Minibinder design against Campylobacter jejuni pantoate--beta-alanine ligase

Target sequence: MQVITSVKEAKQIVKDWKSHQLSIGYVPTMGFLHDGHLSLVKNAKTQDKVIVSIFVNPMQFGPNEDFSSYPRDLERDIKMCQDNGVDMVFIPDAAQMYLKNFSTYVDMNTITDKLCGAKRLGHFRGVCTVLAKFFNILNPDIVYMGQKDAQQCVVVRHMVDDLNFDLKIQICPIIREEDGLAKSSRNVYLTKKKEKRH

Starting binder sequence: QESEEDEEARRAADRAAIAELEEELEDGQAMIRFLEAENAELRASGDDDEYNRKSRRRNAEMIALLLEHMADTERELAIYRRRLQ

Here is the predicted structure of the unmutated complex.
């Protein structure tokens, strides 16, 4: 497994794989992996090569959201990827993804964004922009997303169609917790609170 | 064993989760209304070409995805609401 932090190096590896006609499955993440993410990785192993990205995207956090407190455990995440047969973990820093004079954005003009957008201002713009960048860097054949992120899946699939990306979005089933709650970063946070009480 | 401060922190977290889940339901319904309106326009256009059919299929799949997600959100919401009673 290769751990790659350079955009240039990631592009070179992908170019080499594509030159050998290898298919690429891609799982975009913000890290702090759990069994829900590993389920996506398992589905992605139907492809010749599996890429996981770990990037806490500052562009998709609103002014009232806590970017700095987002859970991070990179050593654990890398180990989980290695143990599950990932071929590349791509971990770019924000300075490589967004240069000082970065001025290009992918936005989706939908009535939903404007009606609900006061609390989610810029979130889907940030999601679309970072995924468009990852799609251009990693050139995946299939991108795997969880059903738990349904609204994001709708937005991203619409973007792929509108911008003519040559890839497929594969939506994977929800992995549930013992209490009937779906696995998510929110649910991981609640589990930590329960463990702290015990 | 649980302090009054710990109980209030748990209740505050549950209230925040409820508010987030309620917003997700509203956004899901708004997205469904948008996709249904787009499909109604495509059906009314009279141009039943490949673009029209592909767009309507995509929208139908997205509506089904949103409905399933909303059902899950309703189940989570019920759990949190019971904890606050």
């Amino acid at each position: 497994m290769q751990v790659i932090t350079s955009v240039k190096e990631a592009k070179q590896i992908v170019k080499d794989w594509k030159s050998h006609q290898l298919s690429i499955g891609y799982v975009p993440t913000m890290g702090f992996l759990h069994d829900g993410h590993l389920s996506l990785v398992k589905n992605a192993k139907t492809q010749d090569k599996v890429i996981v990205s770990i990037f806490v995207n500052p562009m998709q956090f609103g002014p009232n959201e806590d970017f700095s407190s987002y859970p991070r455990d990179l050593e654990r995440d890398i180990k989980m990827c290695q143990d599950n047969g990932v071929d590349m973990v791509f971990i770019p820093d924000a300075a490589q993804m967004y240069l000082k004079n970065f001025s290009t954005y992918v936005d989706m003009n939908t009535i939903t964004d404007k009606l609900c957008g006061a609390k989610r201002l810029g979130h889907f713009r940030g999601v679309c922009t970072v995924l468009a960048k990852f799609f251009n860097i990693l050139n995946p054949d299939i991108v795997y997303m969880g059903q738990k992120d349904a609204q994001q899946c709708v937005v991203v699939r619409h973007m792929v169609d509108d911008l003519n990306f040559d890839l497929k979005i594969q939506i994977c089933p929800i992995i549930r917790e013992e209490d009937g709650l779906a696995k998510s970063s929110r649910n991981v946070y609640l589990t930590k609170k329960k463990e702290k009480r015990h | 064993q649980e302090s009054e401060e710990d109980e209030e922190a748990r209740r505050a977290a549950d209230r925040a989760a409820i508010a987030e889940l309620e917003e997700e339901l509203e956004d899901g319904q708004a997205m469904i209304r948008f996709l249904e309106a787009e499909n109604a326009e495509l059906r009314a256009s009279g141009d039943d070409d490949e673009y029209n059919r592909k767009s309507r299929r995509r929208n139908a799949e997205m509506i089904a995805l949103l409905l399933e997600h909303m059902a899950d959100t309703e189940r989570e919401l019920a759990i949190y609401r019971r904890r606050l009673q």

All structures and effects on binding below came from computational prediction, and none was measured.

Candidate 1. The replacement was L66I, in the binder's second helix, where leucine lay against target A150, Q151 and V154. With it in the binder, predicted affinity for the target fell, and the starting design remained the running best. The complex could no longer be modelled with confidence. Isoleucine branches closer to the backbone than leucine, so it may have fitted this target helix poorly.

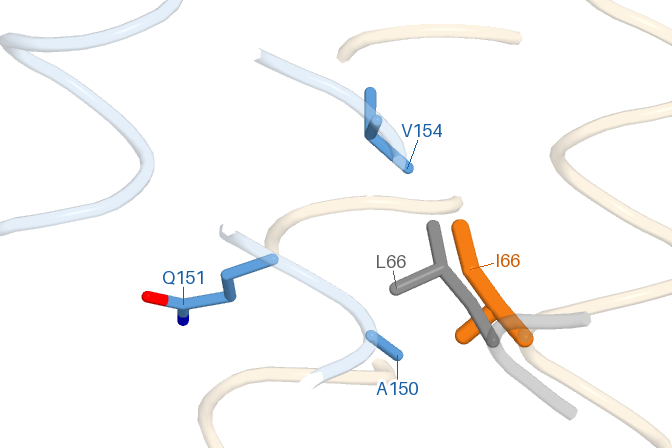
L66I beside target A150, Q151 and V154, with the old side chain gray, the new one orange and target residues blue. In every panel, a dashed line is a polar contact in that particular model; the description keeps to bonds found in a majority of the models.

Candidate 2. D6S and A30I changed the first helix, where D6 grazed target R197 and A30 had no lasting contact. The predicted call was essentially no effect on binding, and neither was kept. S6 made no stable contact, while I30 reached target K114 and L115. The extra packing either added little or was offset by the serine.

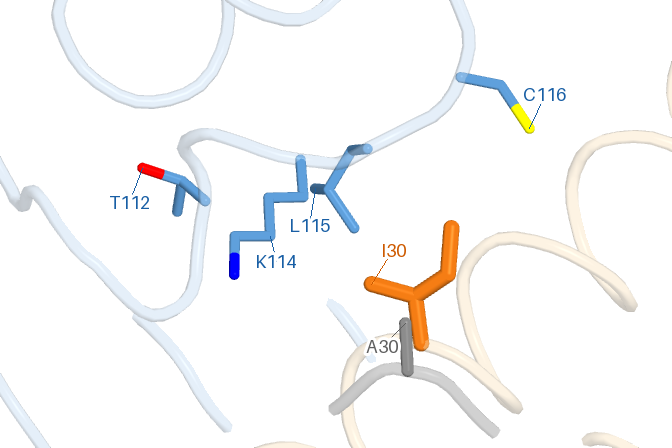
A30I with target T112, K114, L115 and C116.

Candidate 3. F34T and Y80T replaced an aromatic residue in each helix: F34 had rested on target I111, and Y80 on target L181. Predicted affinity increased, and this became the running best. T34 touched both T110 and I111, and binder A30 and L35 gained contacts with target K114 and I111. T80 and its neighbor I79 left L181, and binder D27 lost its salt bridge to target R120. A smaller residue at 34 may have let the first helix settle against the target loop, though the pair could not establish this.

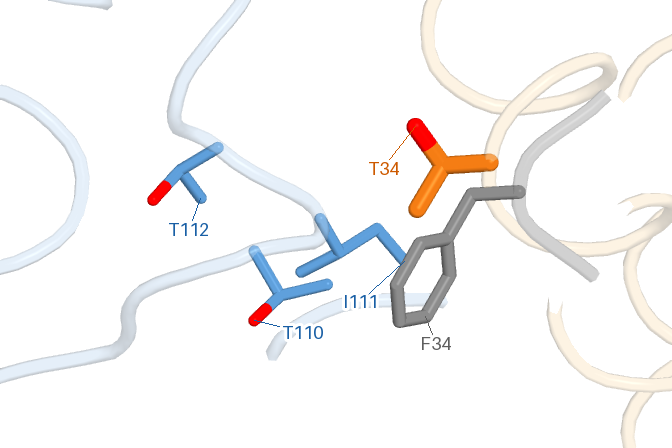
F34T with target T110, I111 and T112.

Candidate 4. L35W enlarged a first-helix residue that touched target I111. The variant was expected to fall far short of the running best and was dropped. W35 reached target V154 as well as I111, and some contacts formed elsewhere, but binder A30 lost target K114, T34 lost I111, and E61 lost its salt bridge to R157. The bulky indole probably displaced its neighbors from the target surface.

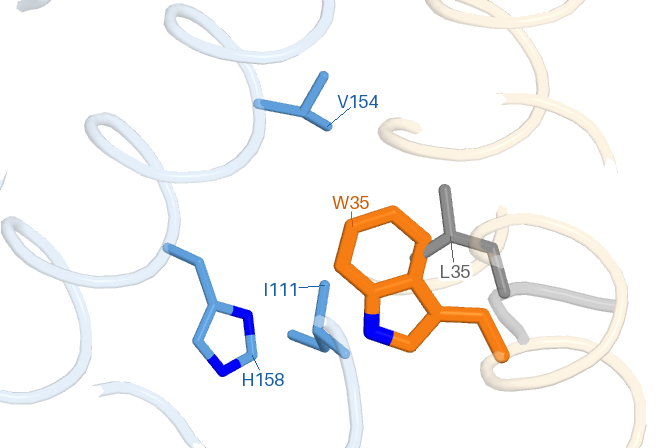
L35W with target I111, V154 and H158.

Candidate 5. The replacements were E5L in the first helix and T73I and E76N in the second. Of the old residues, only E76 held a contact, with target L181. With all three in place, predicted affinity fell, and none was kept. L5 and I73 found no partner, N76 only brushed L181, and binder A30 and E68 lost their packing against target K114 and Q147. Removing a negative charge near the target's basic residues may have hurt, but that change was not isolated.

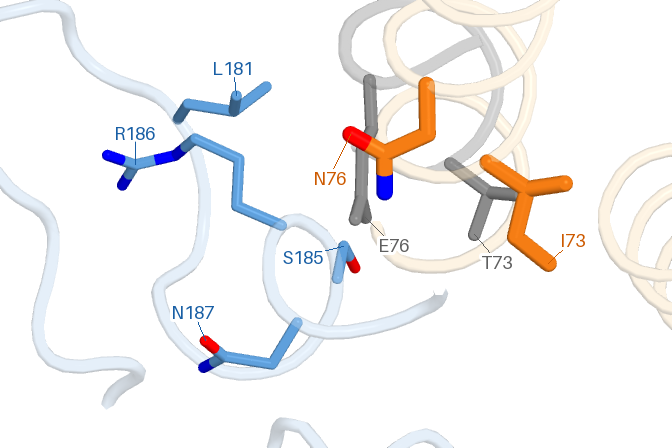
E76N and T73I with target L181, S185, R186 and N187.

Candidate 6. A30I was tried alone, with the first-helix alanine now resting on target K114. The prediction was about the same binding, so A30 stayed. I30 again touched target K114 and L115. As in candidate 2, the position seemed to have room for a larger hydrophobic group without rewarding it.

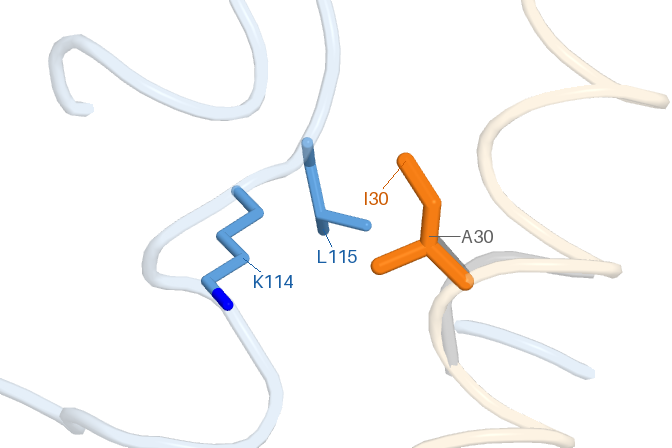
A30I with target K114 and L115.

Candidate 7. E20Q and E38D altered two first-helix acids. E20 formed a salt bridge with target R186, and E38 skimmed target H158. Relative to the running best, modelled affinity was roughly maintained, and the pair was not kept. Q20 retained only a marginal contact with R186, D38 had none, and binder L35 lost target I111. The salt bridge appeared dispensable, perhaps because water competes well for such charges.

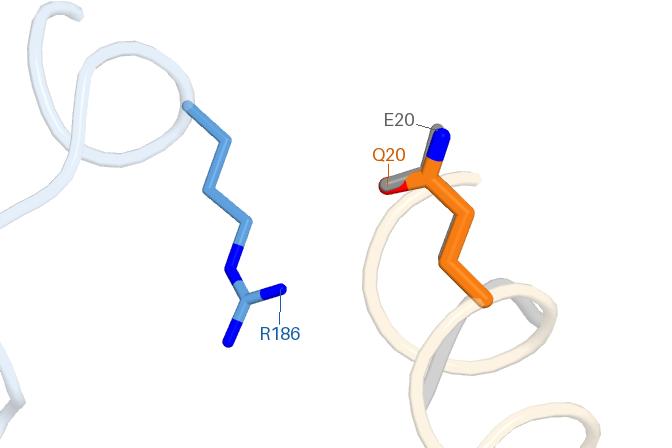
E20Q with target R186.

Candidate 8. L66P and H69M changed adjacent turns of the second helix. L66 lay against target A150, Q151 and V154, while H69 touched A150 and hydrogen-bonded to the target backbone at K148. The variant was expected to bind far more weakly than the running best and was dropped. No reliable binding arrangement emerged. Proline was the likelier cause, since it lacks the amide hydrogen a helix needs and would also remove the leucine's packing, but H69M could have contributed.

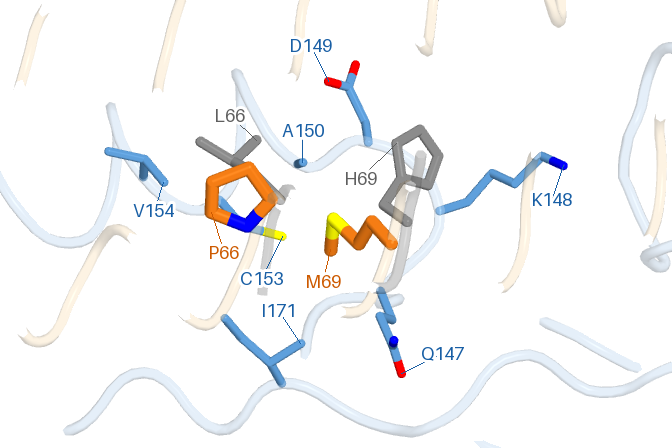
H69M and L66P with target Q147, K148, D149, A150, C153, V154 and I171.

Candidate 9. T80Y restored the original tyrosine near the end of the second helix, where T80 had no lasting contact. Predicted affinity rose, making this the running best. Y80 and I79 both returned to target L181, and binder D6 gained a salt bridge to target R197. The ring probably covered the leucine in a way threonine could not. This design differed from the start only by F34T, which identified that replacement as the helpful part of candidate 3.

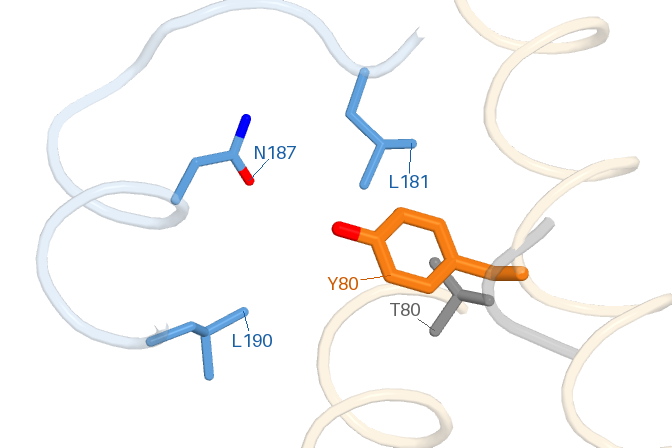
T80Y with target L181, N187 and L190.

Candidate 10. L66M returned to the second-helix leucine on target A150, Q151 and V154. The predicted call was reduced binding, and L66 stayed. M66 touched the same residues, but binder D27 lost a salt bridge to target K119 and M31 lost target F124. Together with the isoleucine and proline variants, this suggested that the site needed leucine's particular shape, beyond its hydrophobicity.

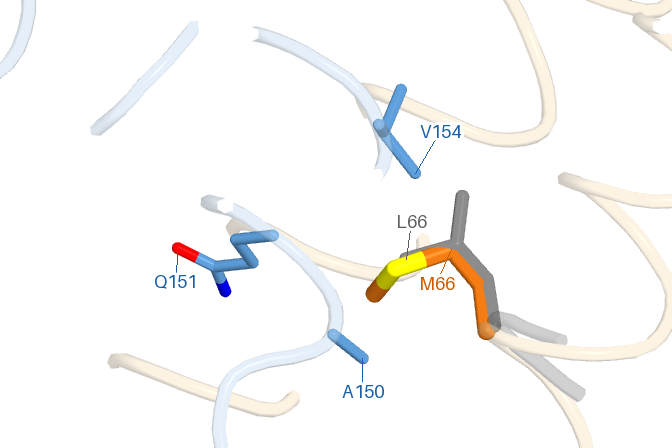
L66M with target A150, Q151 and V154.

Candidate 11. E5L was combined with M62S and E76D in the second helix. E5 had no stable partner, M62 lay on target V154 and R157, and E76 touched target L181 and hydrogen-bonded to the backbone of A182. Computed affinity increased over the running best, and all three were carried forward. L5 stayed out of contact, S62 kept only V154, and D76 kept L181 while forming a salt bridge with target R176. Binder R58 and R83 gained salt bridges to target D162 and D179, although E61 lost its own to R157. The shorter acid may have positioned its charge better, which would fit the decline with neutral N76, but no single replacement could be credited.

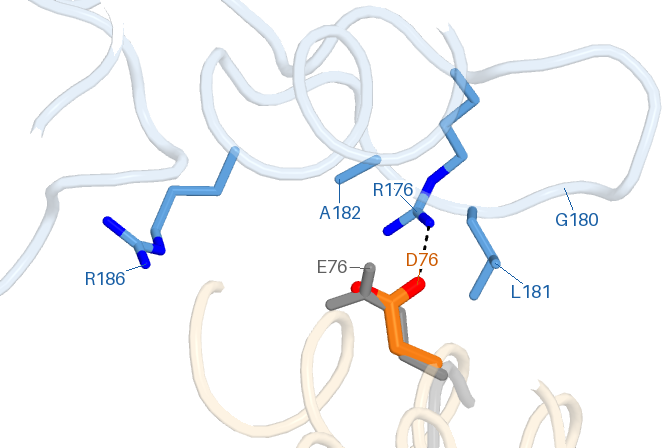
E76D with target R176, G180, L181, A182 and R186.

Candidate 12. S62M and D72L both lay in the second helix. S62 touched target V154, while D72 hydrogen-bonded to target Q147, rested on I174 and formed a salt bridge with R176. The variant was expected to fall short of the running best in binding and was dropped. M62 regained R157, and L72 lay against Q147 and I174 without either polar bond. Binder M31 and R58 also lost their packing on target V154 and H158. A nonpolar group plausibly suited the polar site at 72 poorly, though the methionine may have shared the cost.

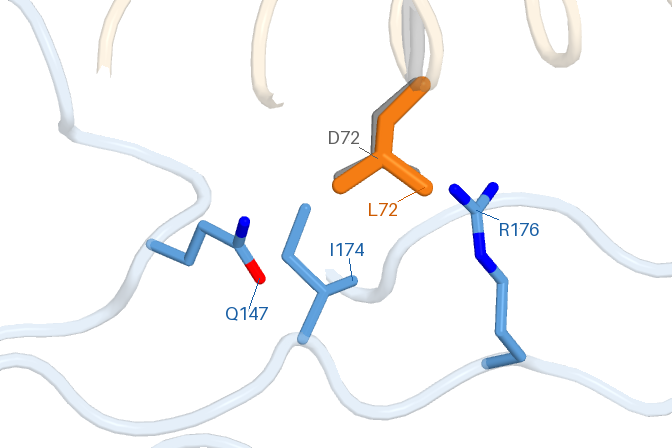
D72L with target Q147, I174 and R176.

Candidate 13. The replacements were E50G, at a second-helix position with no lasting contact, and L65M, where leucine sat on target A150 and I171. Predicted affinity held about level, and neither was kept. G50 remained out of contact. M65 extended its packing to target Q147, C153 and V154, with a backbone hydrogen bond involving Q147. However, binder R58 lost its salt bridge to target D162 and D72 its hydrogen bond to Q147, so gains and losses may have cancelled.

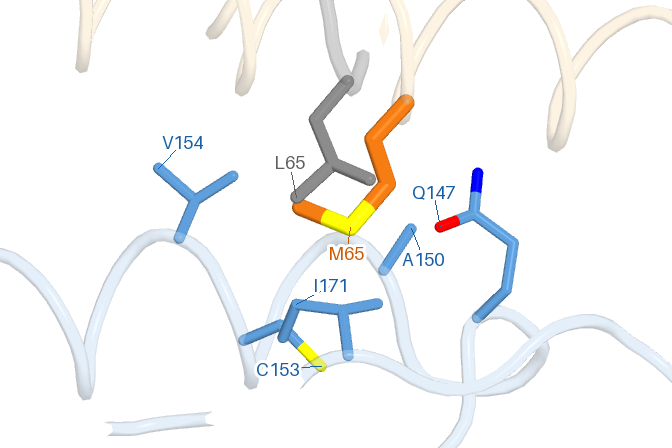
L65M with target Q147, A150, C153, V154 and I171.

Candidate 14. A13F replaced a first-helix alanine with no stable contact, and H69G a second-helix histidine lying on target K148 and A150. The predicted call was enhanced binding, and this became the running best. F13 reached target N187 and L190, whereas G69 only grazed A150. Binder M31 gained target I111, L65 gained C153, and S62 hydrogen-bonded to H158. The new ring may have buried more surface, and removing the histidine may have let the helix sit closer, but their effects were not separated.

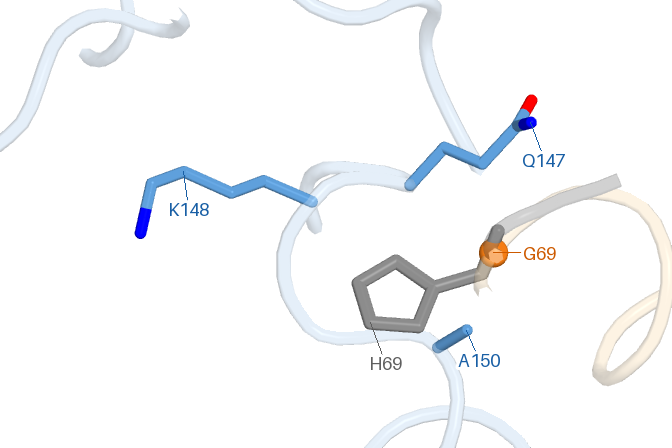
H69G with target Q147, K148 and A150.

Candidate 15. D27N and D48N neutralized two acids. In the first helix, D27 touched target L115 and C116, hydrogen-bonded to the C116 backbone and formed a salt bridge with K119. D48, in the connecting loop, had no steady partner. Modelled affinity was approximately maintained, and the running best stood. N27 kept L115 and the hydrogen bond but lost the salt bridge, and N48 remained out of contact. The charge at 27 seemed dispensable, though new contacts from binder E23 to target G117 and A118 may have compensated.

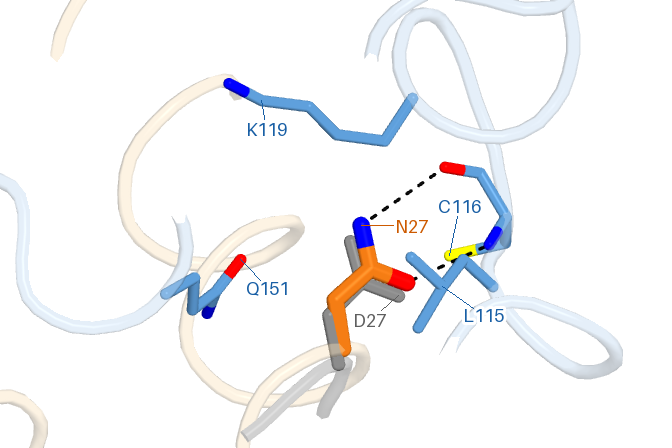
D27N with target L115, C116, K119 and Q151.

Candidate 16. A9E changed a first-helix residue with no lasting contact, and E68Q a second-helix residue that skimmed target Q147. The variant was expected to roughly equal the running best and was not adopted. E9 formed salt bridges with target K193 and R197, Q68 settled against Q147, and binder D6 reached K194. These added contacts did not explain the unchanged prediction.

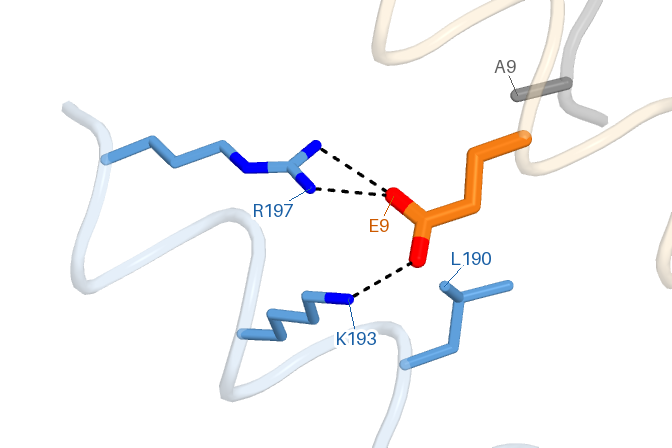
A9E with target L190, K193 and R197.

The best design overall was candidate 14, carrying E5L, A13F, F34T, M62S, H69G and E76D. It was predicted to bind far better than the start, with a confidently modelled interface.

Final binder sequence: QESELDEEARRAFDRAAIAELEEELEDGQAMIRTLEAENAELRASGDDDEYNRKSRRRNAESIALLLEGMADTERDLAIYRRRLQ

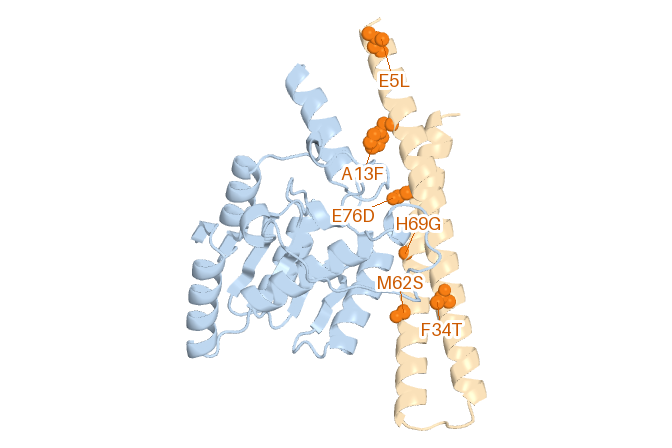
The whole final complex, with the target pale blue, the binder pale orange and side chains that differ from the start shown as orange spheres.

The predictions favored a binder with a closely fitted hydrophobic center. Leucine was preferred at binder position 66, against target Q151 and V154, flanked by M31 and by leucine or methionine at 65. Against the target loop at T110 and I111, they favored threonine over phenylalanine at 34 and leucine over tryptophan at 35. Target L181 was better served by tyrosine than threonine at 80. With less certainty, because these came from combined replacements, they favored aspartates at 72 and 76 facing target R176, phenylalanine at 13 over target N187 and L190, and small residues at 62 and 69. The changes to avoid were isoleucine, methionine or proline at 66, tryptophan's bulk at 35, and probably loss of the charge at 72 or 76. Extra bulk at 30 and salt bridges from 9, 20 or 27 made little predicted difference.